# Side-chain swaps in a minibinder against a putative pterin-4-alpha-carbinolamine dehydratase

A lone arginine, the only one in the target, stands midway along a helix that also exposes phenylalanine and methionine side chains. This face of a putative pterin-4-alpha-carbinolamine dehydratase was the site for an 80-residue helical minibinder. Every structure and outcome described here was computed, and none was measured.

Target sequence: MLCSCMGLAKLSDEQIQTALQDLEGWSVVDGKLHKEFQFSDFNEAFGFMARASMHIEKMNHHPEWFNVYNKLVVDLMTHDASGITENDTNLAKILNSL

Starting binder: SDEEFNLDAEDFLKALNSFIDQQPGGSEKLLKAFKEVAEEFAEELEKQGGLKDEESFEKFADRLVKRFEEVYEENKDDLQ

In the starting model, binder helices 1 and 3 lay against a target surface running from F42 and F46, past the arginine, R51, to M54 and K58. Each variant carried one or two binder swaps and was compared with the reference, the best design up to that point.

## 1. L7Y and V65W

The variant combining L7Y and V65W ranked far lower than the starting design. Binder L7, in a loop, had rested on target M54 and E57, and V65, in helix 3, on target G47 and R51. With both enlarged, no reliable complex emerged. Crowding was plausible, but could not be assigned to either swap.

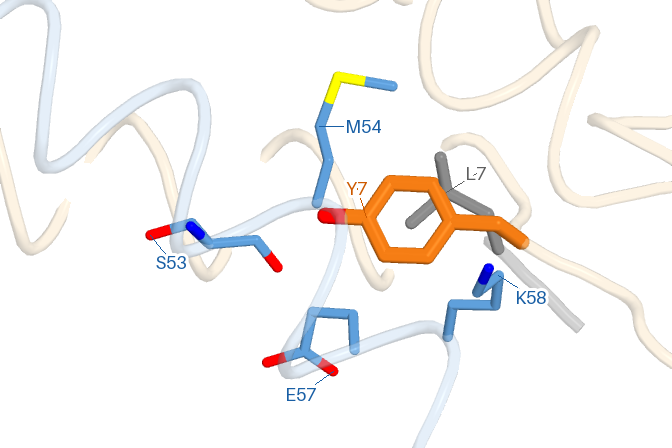
L7Y, overlaid on the earlier pose near target M54 and E57, with the old side chain gray, the new one orange and target residues blue. The close-ups each come from a single predicted structure, whose polar contacts are dashed; the text follows the consensus of the predictions, so the two can differ.

## 2. Q23Y and F57M

Together, Q23Y and F57M were predicted to be deleterious. The binder's loop glutamine had touched target F42 and F46 and hydrogen-bonded to N67; tyrosine touched F42, M49 and N67 without that bond. In helix 3, methionine kept the phenylalanine's contacts with target M54 and H55 but lost K58. Either loss could have mattered.

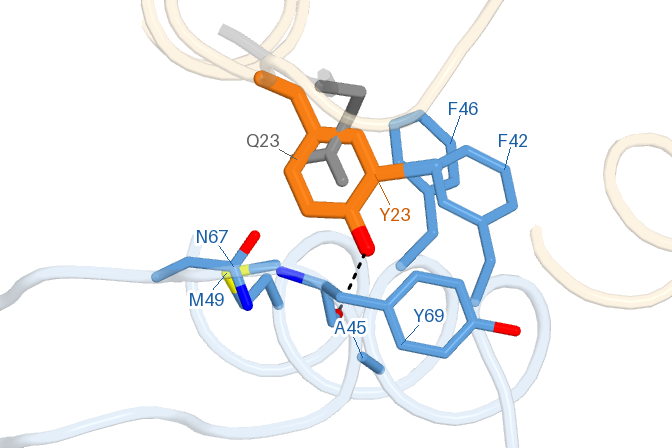
Q23Y among target F42, F46, M49 and N67.

## 3. V65L

V65L alone was predicted to bind much more weakly. Valine had fitted against target G47 and R51, whereas leucine left the binder's placement uncertain. Because glycine lets a neighbouring helix approach closely, there may have been no room for a longer side chain.

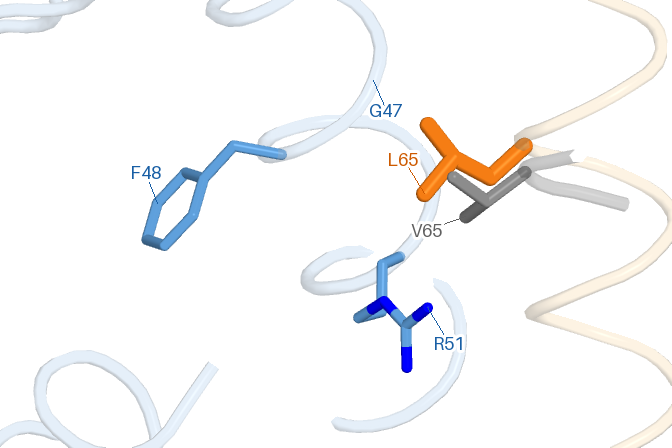
V65L beside target G47 and R51.

## 4. F57D

With F57D, the design ranked far lower. The binder's ring had covered target M54, H55 and K58, and no dependable pose was found without it. Aspartate might in principle pair with lysine, but it probably made a poor substitute for that broad nonpolar surface.

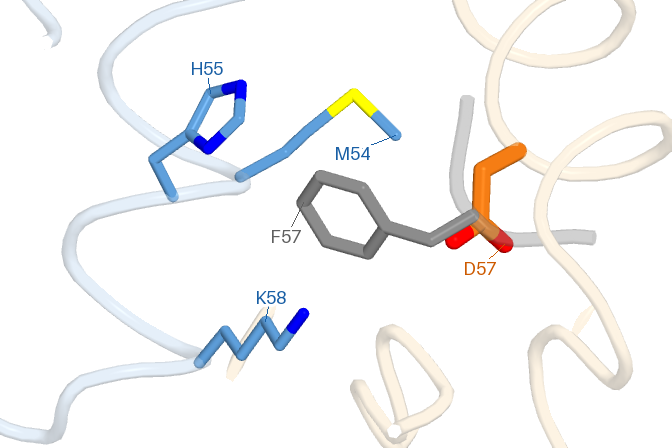
F57D near target M54, H55 and K58.

## 5. D62R

The charge reversal D62R was predicted to be strongly deleterious. Binder D62, in helix 3, had formed a salt bridge with target R51. The variant had no well-defined binding mode, consistent with an attraction having become a repulsion.

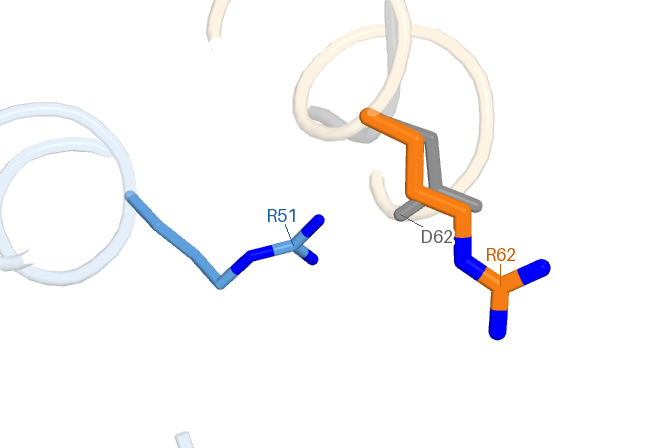
D62R, overlaid on the earlier pose beside target R51.

## 6. F34Y and A61S

Pairing F34Y with A61S gave a variant that ranked far lower. Binder F34, in helix 2, had met target F42 and F46, while A61, in helix 3, lay against target R51 and M54. The complex could no longer be modelled reliably. Each swap added a hydroxyl, which can be costly to bury, but their effects were not separable.

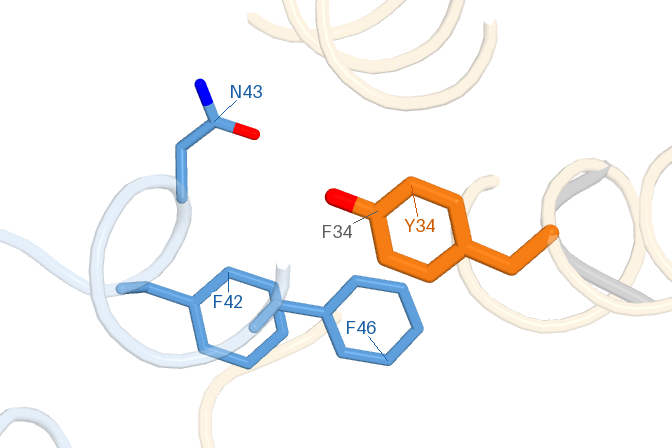
F34Y, overlaid on the earlier pose near target F42 and F46.

## 7. F19V

F19V was predicted to bind more tightly and became the reference. In binder helix 1, valine retained the contacts with target F46 and M49 and gave up A50, while binder A15 gained a contact with target E57. The smaller side chain may have let the helix settle closer.

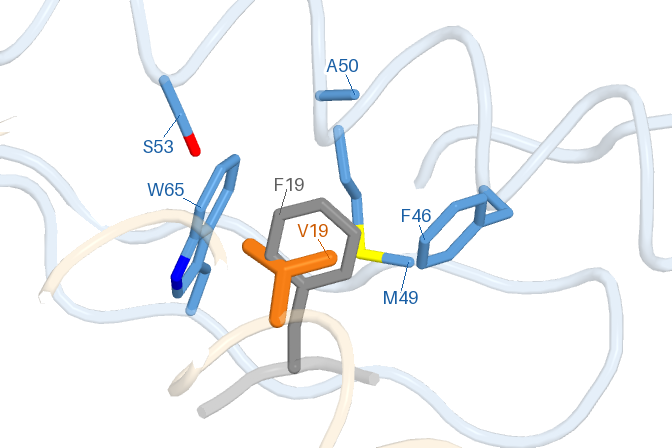
F19V facing target F46, M49 and A50.

## 8. F68W

F68W ranked far below the new reference. The phenylalanine, in binder helix 3, had sat against target F46 and A50; with tryptophan, no trustworthy pose was obtained. The double ring was presumably a poor fit for this space.

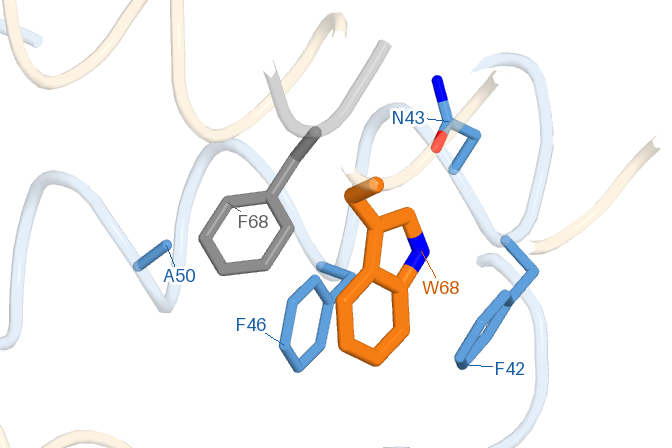
F68W beside target F46 and A50.

## 9. F34W and D62M

Much weaker binding was predicted for F34W with D62M. Tryptophan still reached target F42 and F46, but methionine lost the salt bridge to target R51 and made no persistent contact. Binder A61 also parted from R51. This agreed with a need for an acid at position 62, although the tryptophan may have contributed.

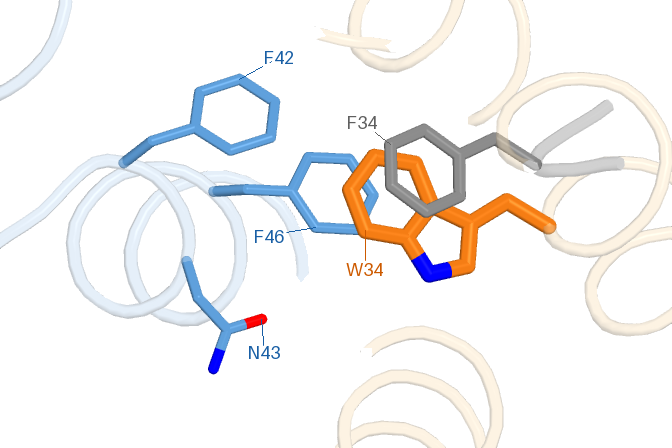
F34W against target F42 and F46.

## 10. L16Q and S18R

L16Q and S18R, both in helix 1, were jointly predicted to be beneficial and were carried forward. Glutamine preserved leucine's packing on target A50 and added hydrogen bonds to the A50 backbone and to S53. Arginine grazed target H62, where serine had made no lasting contact. Binder A15 gained target S53, while binder L64 loosened from target M54. The hydrogen bonds offered the likeliest explanation, but neither swap was tested alone.

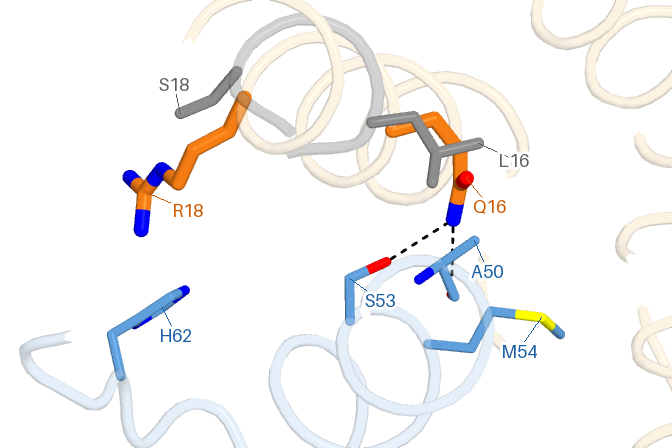
L16Q and S18R with target A50, S53, M54 and H62.

## 11. G25Q

G25Q was predicted to be neutral, leaving the reference unchanged. Glutamine in this binder loop reached target F42, which glycine had not steadily touched. An extra contact at the rim evidently brought no net gain.

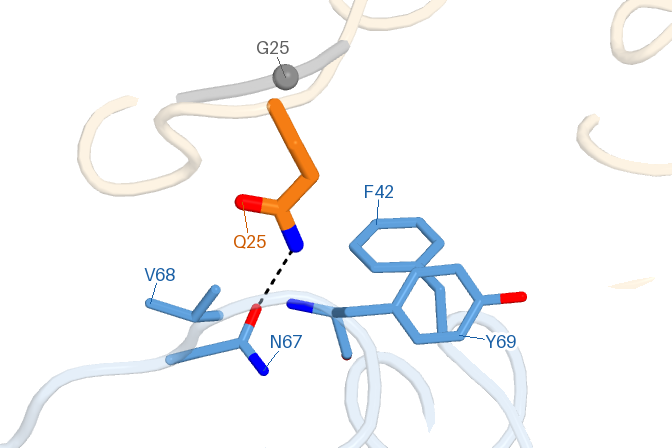
G25Q near target F42, N67 and Y69.

## 12. E58A and F68W

The combination of E58A and F68W ranked far lower. Alanine removed binder E58's salt bridge to target R51, tryptophan replaced the ring facing target F46 and A50, and the pose became unreliable. Since F68W had already been damaging alone, the value of that salt bridge remained open.

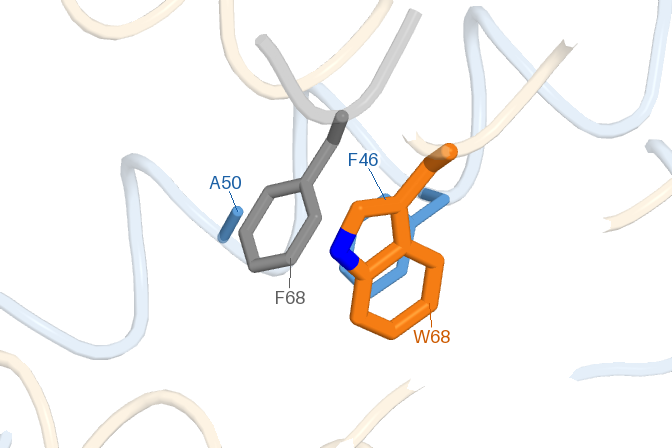
F68W next to target F46 and A50.

## 13. A61E

For A61E, the prediction was weaker binding. Glutamate kept alanine's contacts with target R51 and M54, and added a salt bridge to R51 and a hydrogen bond to H55. These gains did not explain the outcome. Possibly, partly burying a larger, charged group cost more than the new bonds returned.

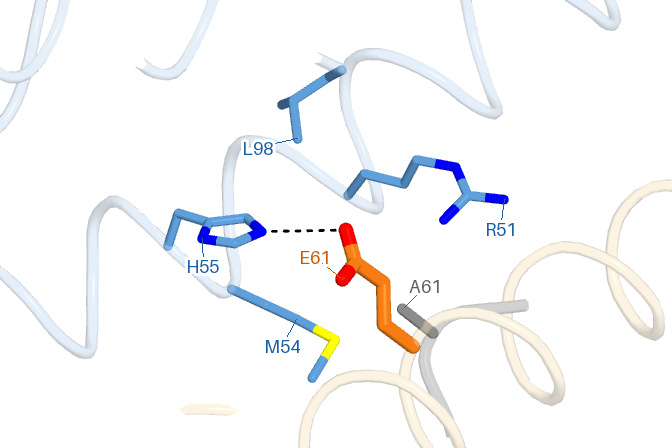
A61E among target R51, M54 and H55.

## 14. E58Q and F68W

E58Q with F68W was predicted to be strongly deleterious. Glutamine reduced the salt bridge with target R51 to a hydrogen bond, and tryptophan was modelled against target F46 and A50, as phenylalanine had been. Every variant containing F68W fared badly, so the lost charge could not be singled out.

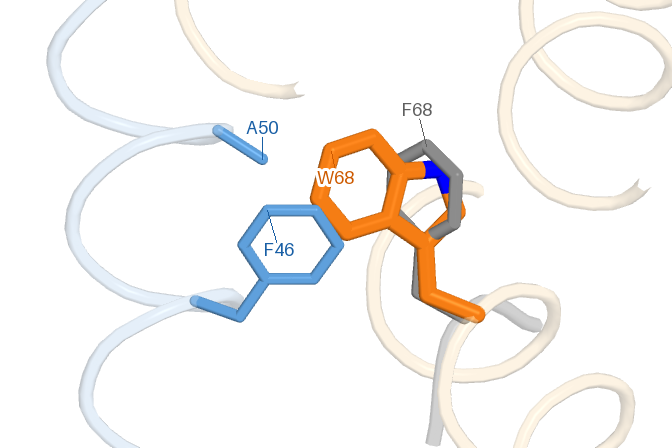
F68W with target F46 and A50.

## 15. L64K

L64K ranked far lower than the reference. By then the leucine, in helix 3, only brushed target A50 and M54, yet lysine left no convincing complex. It may have disturbed the binder's own core or brought a positive charge too near target R51.

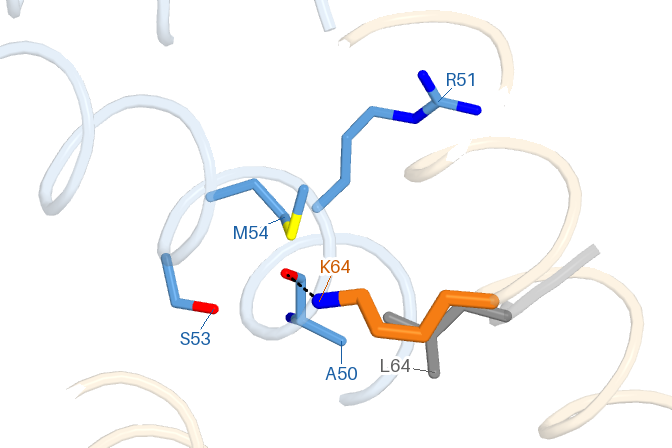
L64K near target A50, R51 and M54.

## 16. V65S

The V65S variant was predicted to bind far more weakly. Serine scarcely reached target G47 and lost valine's contact with R51. Taken with V65L, this suggested a narrow requirement for a compact, nonpolar side chain.

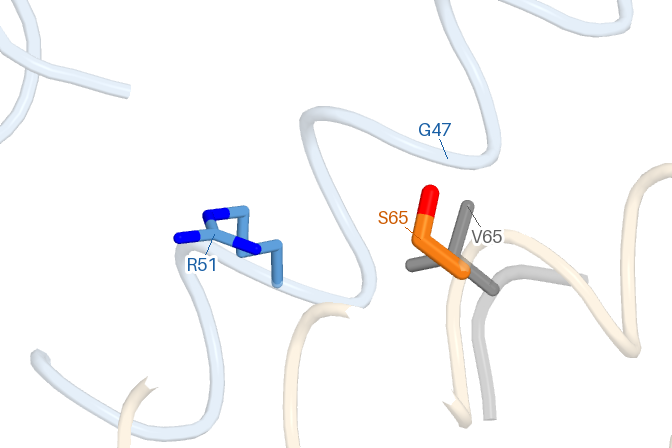
V65S facing target G47 and R51.

## 17. A15N and Q23H

A15N with Q23H ranked lower. Alanine had nestled against target S53 and E57, whereas asparagine only skimmed these and H62. Histidine kept glutamine's contacts with target F42 and F46 and hydrogen-bonded to N67, which the reference no longer did. Binder F12 gained a backbone hydrogen bond to target E57, but binder Q16 lost its bond to S53. Helix 1 may have been displaced, though neither swap was isolated.

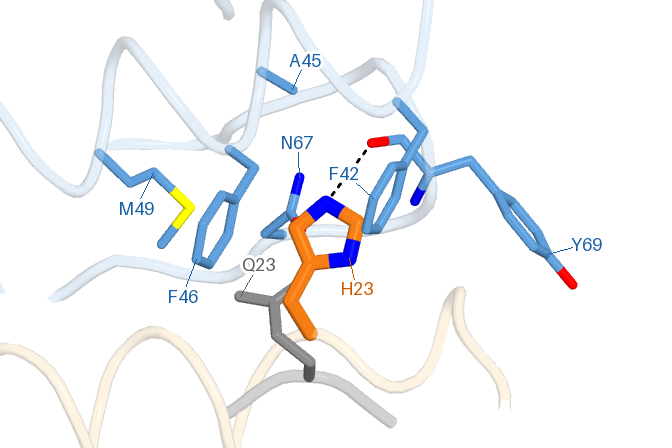
Q23H beside target F42, F46 and N67.

## 18. F60Q

F60Q was predicted to be deleterious. The ring, in binder helix 3, had leaned on target M54, while glutamine found no regular partner on the target. The methionine probably lost part of its hydrophobic cover.

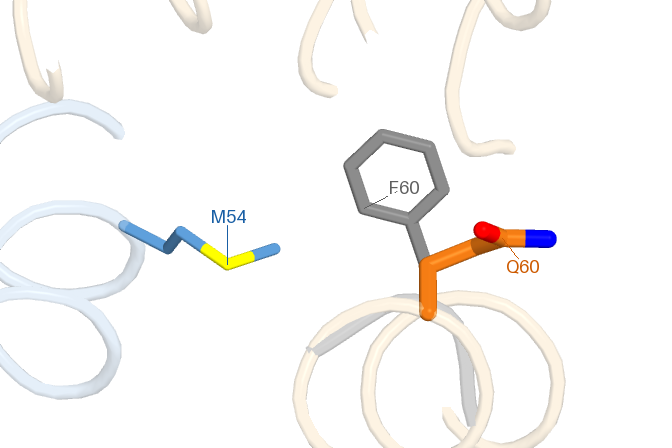
F60Q near target M54.

## 19. D11E

D11E ranked higher and became the reference. In binder helix 1, aspartate had sat close to the like charge of target E57. Glutamate, one methylene longer, lay against E57 and formed a salt bridge with target K58, suggesting that reach made the difference. Binder N6 also gained a backbone hydrogen bond to K58, and binder E73 a hydrogen bond to target N43.

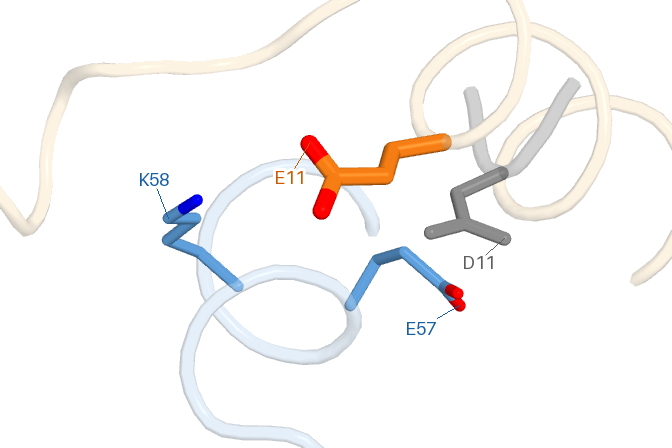
D11E with target E57 and K58.

## The final design and the preferences of the site

The best design carried D11E, L16Q, S18R and F19V, all in helix 1. It ranked far higher than the start, and its interface was predicted with confidence.

Final binder: SDEEFNLDAEEFLKAQNRVIDQQPGGSEKLLKAFKEVAEEFAEELEKQGGLKDEESFEKFADRLVKRFEEVYEENKDDLQ

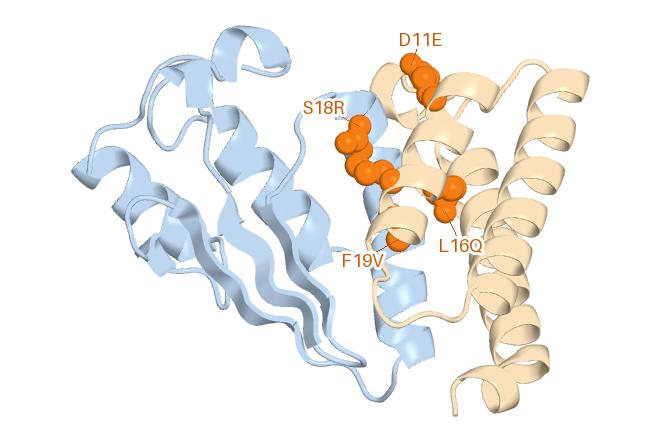
The final complex, with the target pale blue, the binder pale orange and side chains differing from the start as orange spheres.

The predictions favored nonpolar cover at two places. Around target F42 and F46, this came from binder V19, F34, F68 and Y72, with valine preferred to phenylalanine at 19 and phenylalanine to tryptophan at 68. Target M54 was covered by binder L7, F12, F57 and A61. Small side chains suited the closest approaches: valine at 65 over target G47, and alanine at 61.

Among polar partners, the models favored binder D62 opposite target R51, joined by E58, whose separate worth was untested. On helix 1, E11 reached target K58, K14 paired with target E57, and Q16 bonded to target A50 and S53, with R18 at target H62.

The predictions argued against enlarging binder positions 65 and 68, replacing the nonpolar residues at 57, 60, 64 or 65 with polar or charged ones, reversing the charge at 62, and adding a further acid at 61. They favored side chains whose size and chemistry matched the space available, since extra contacts alone did not ensure a higher rank.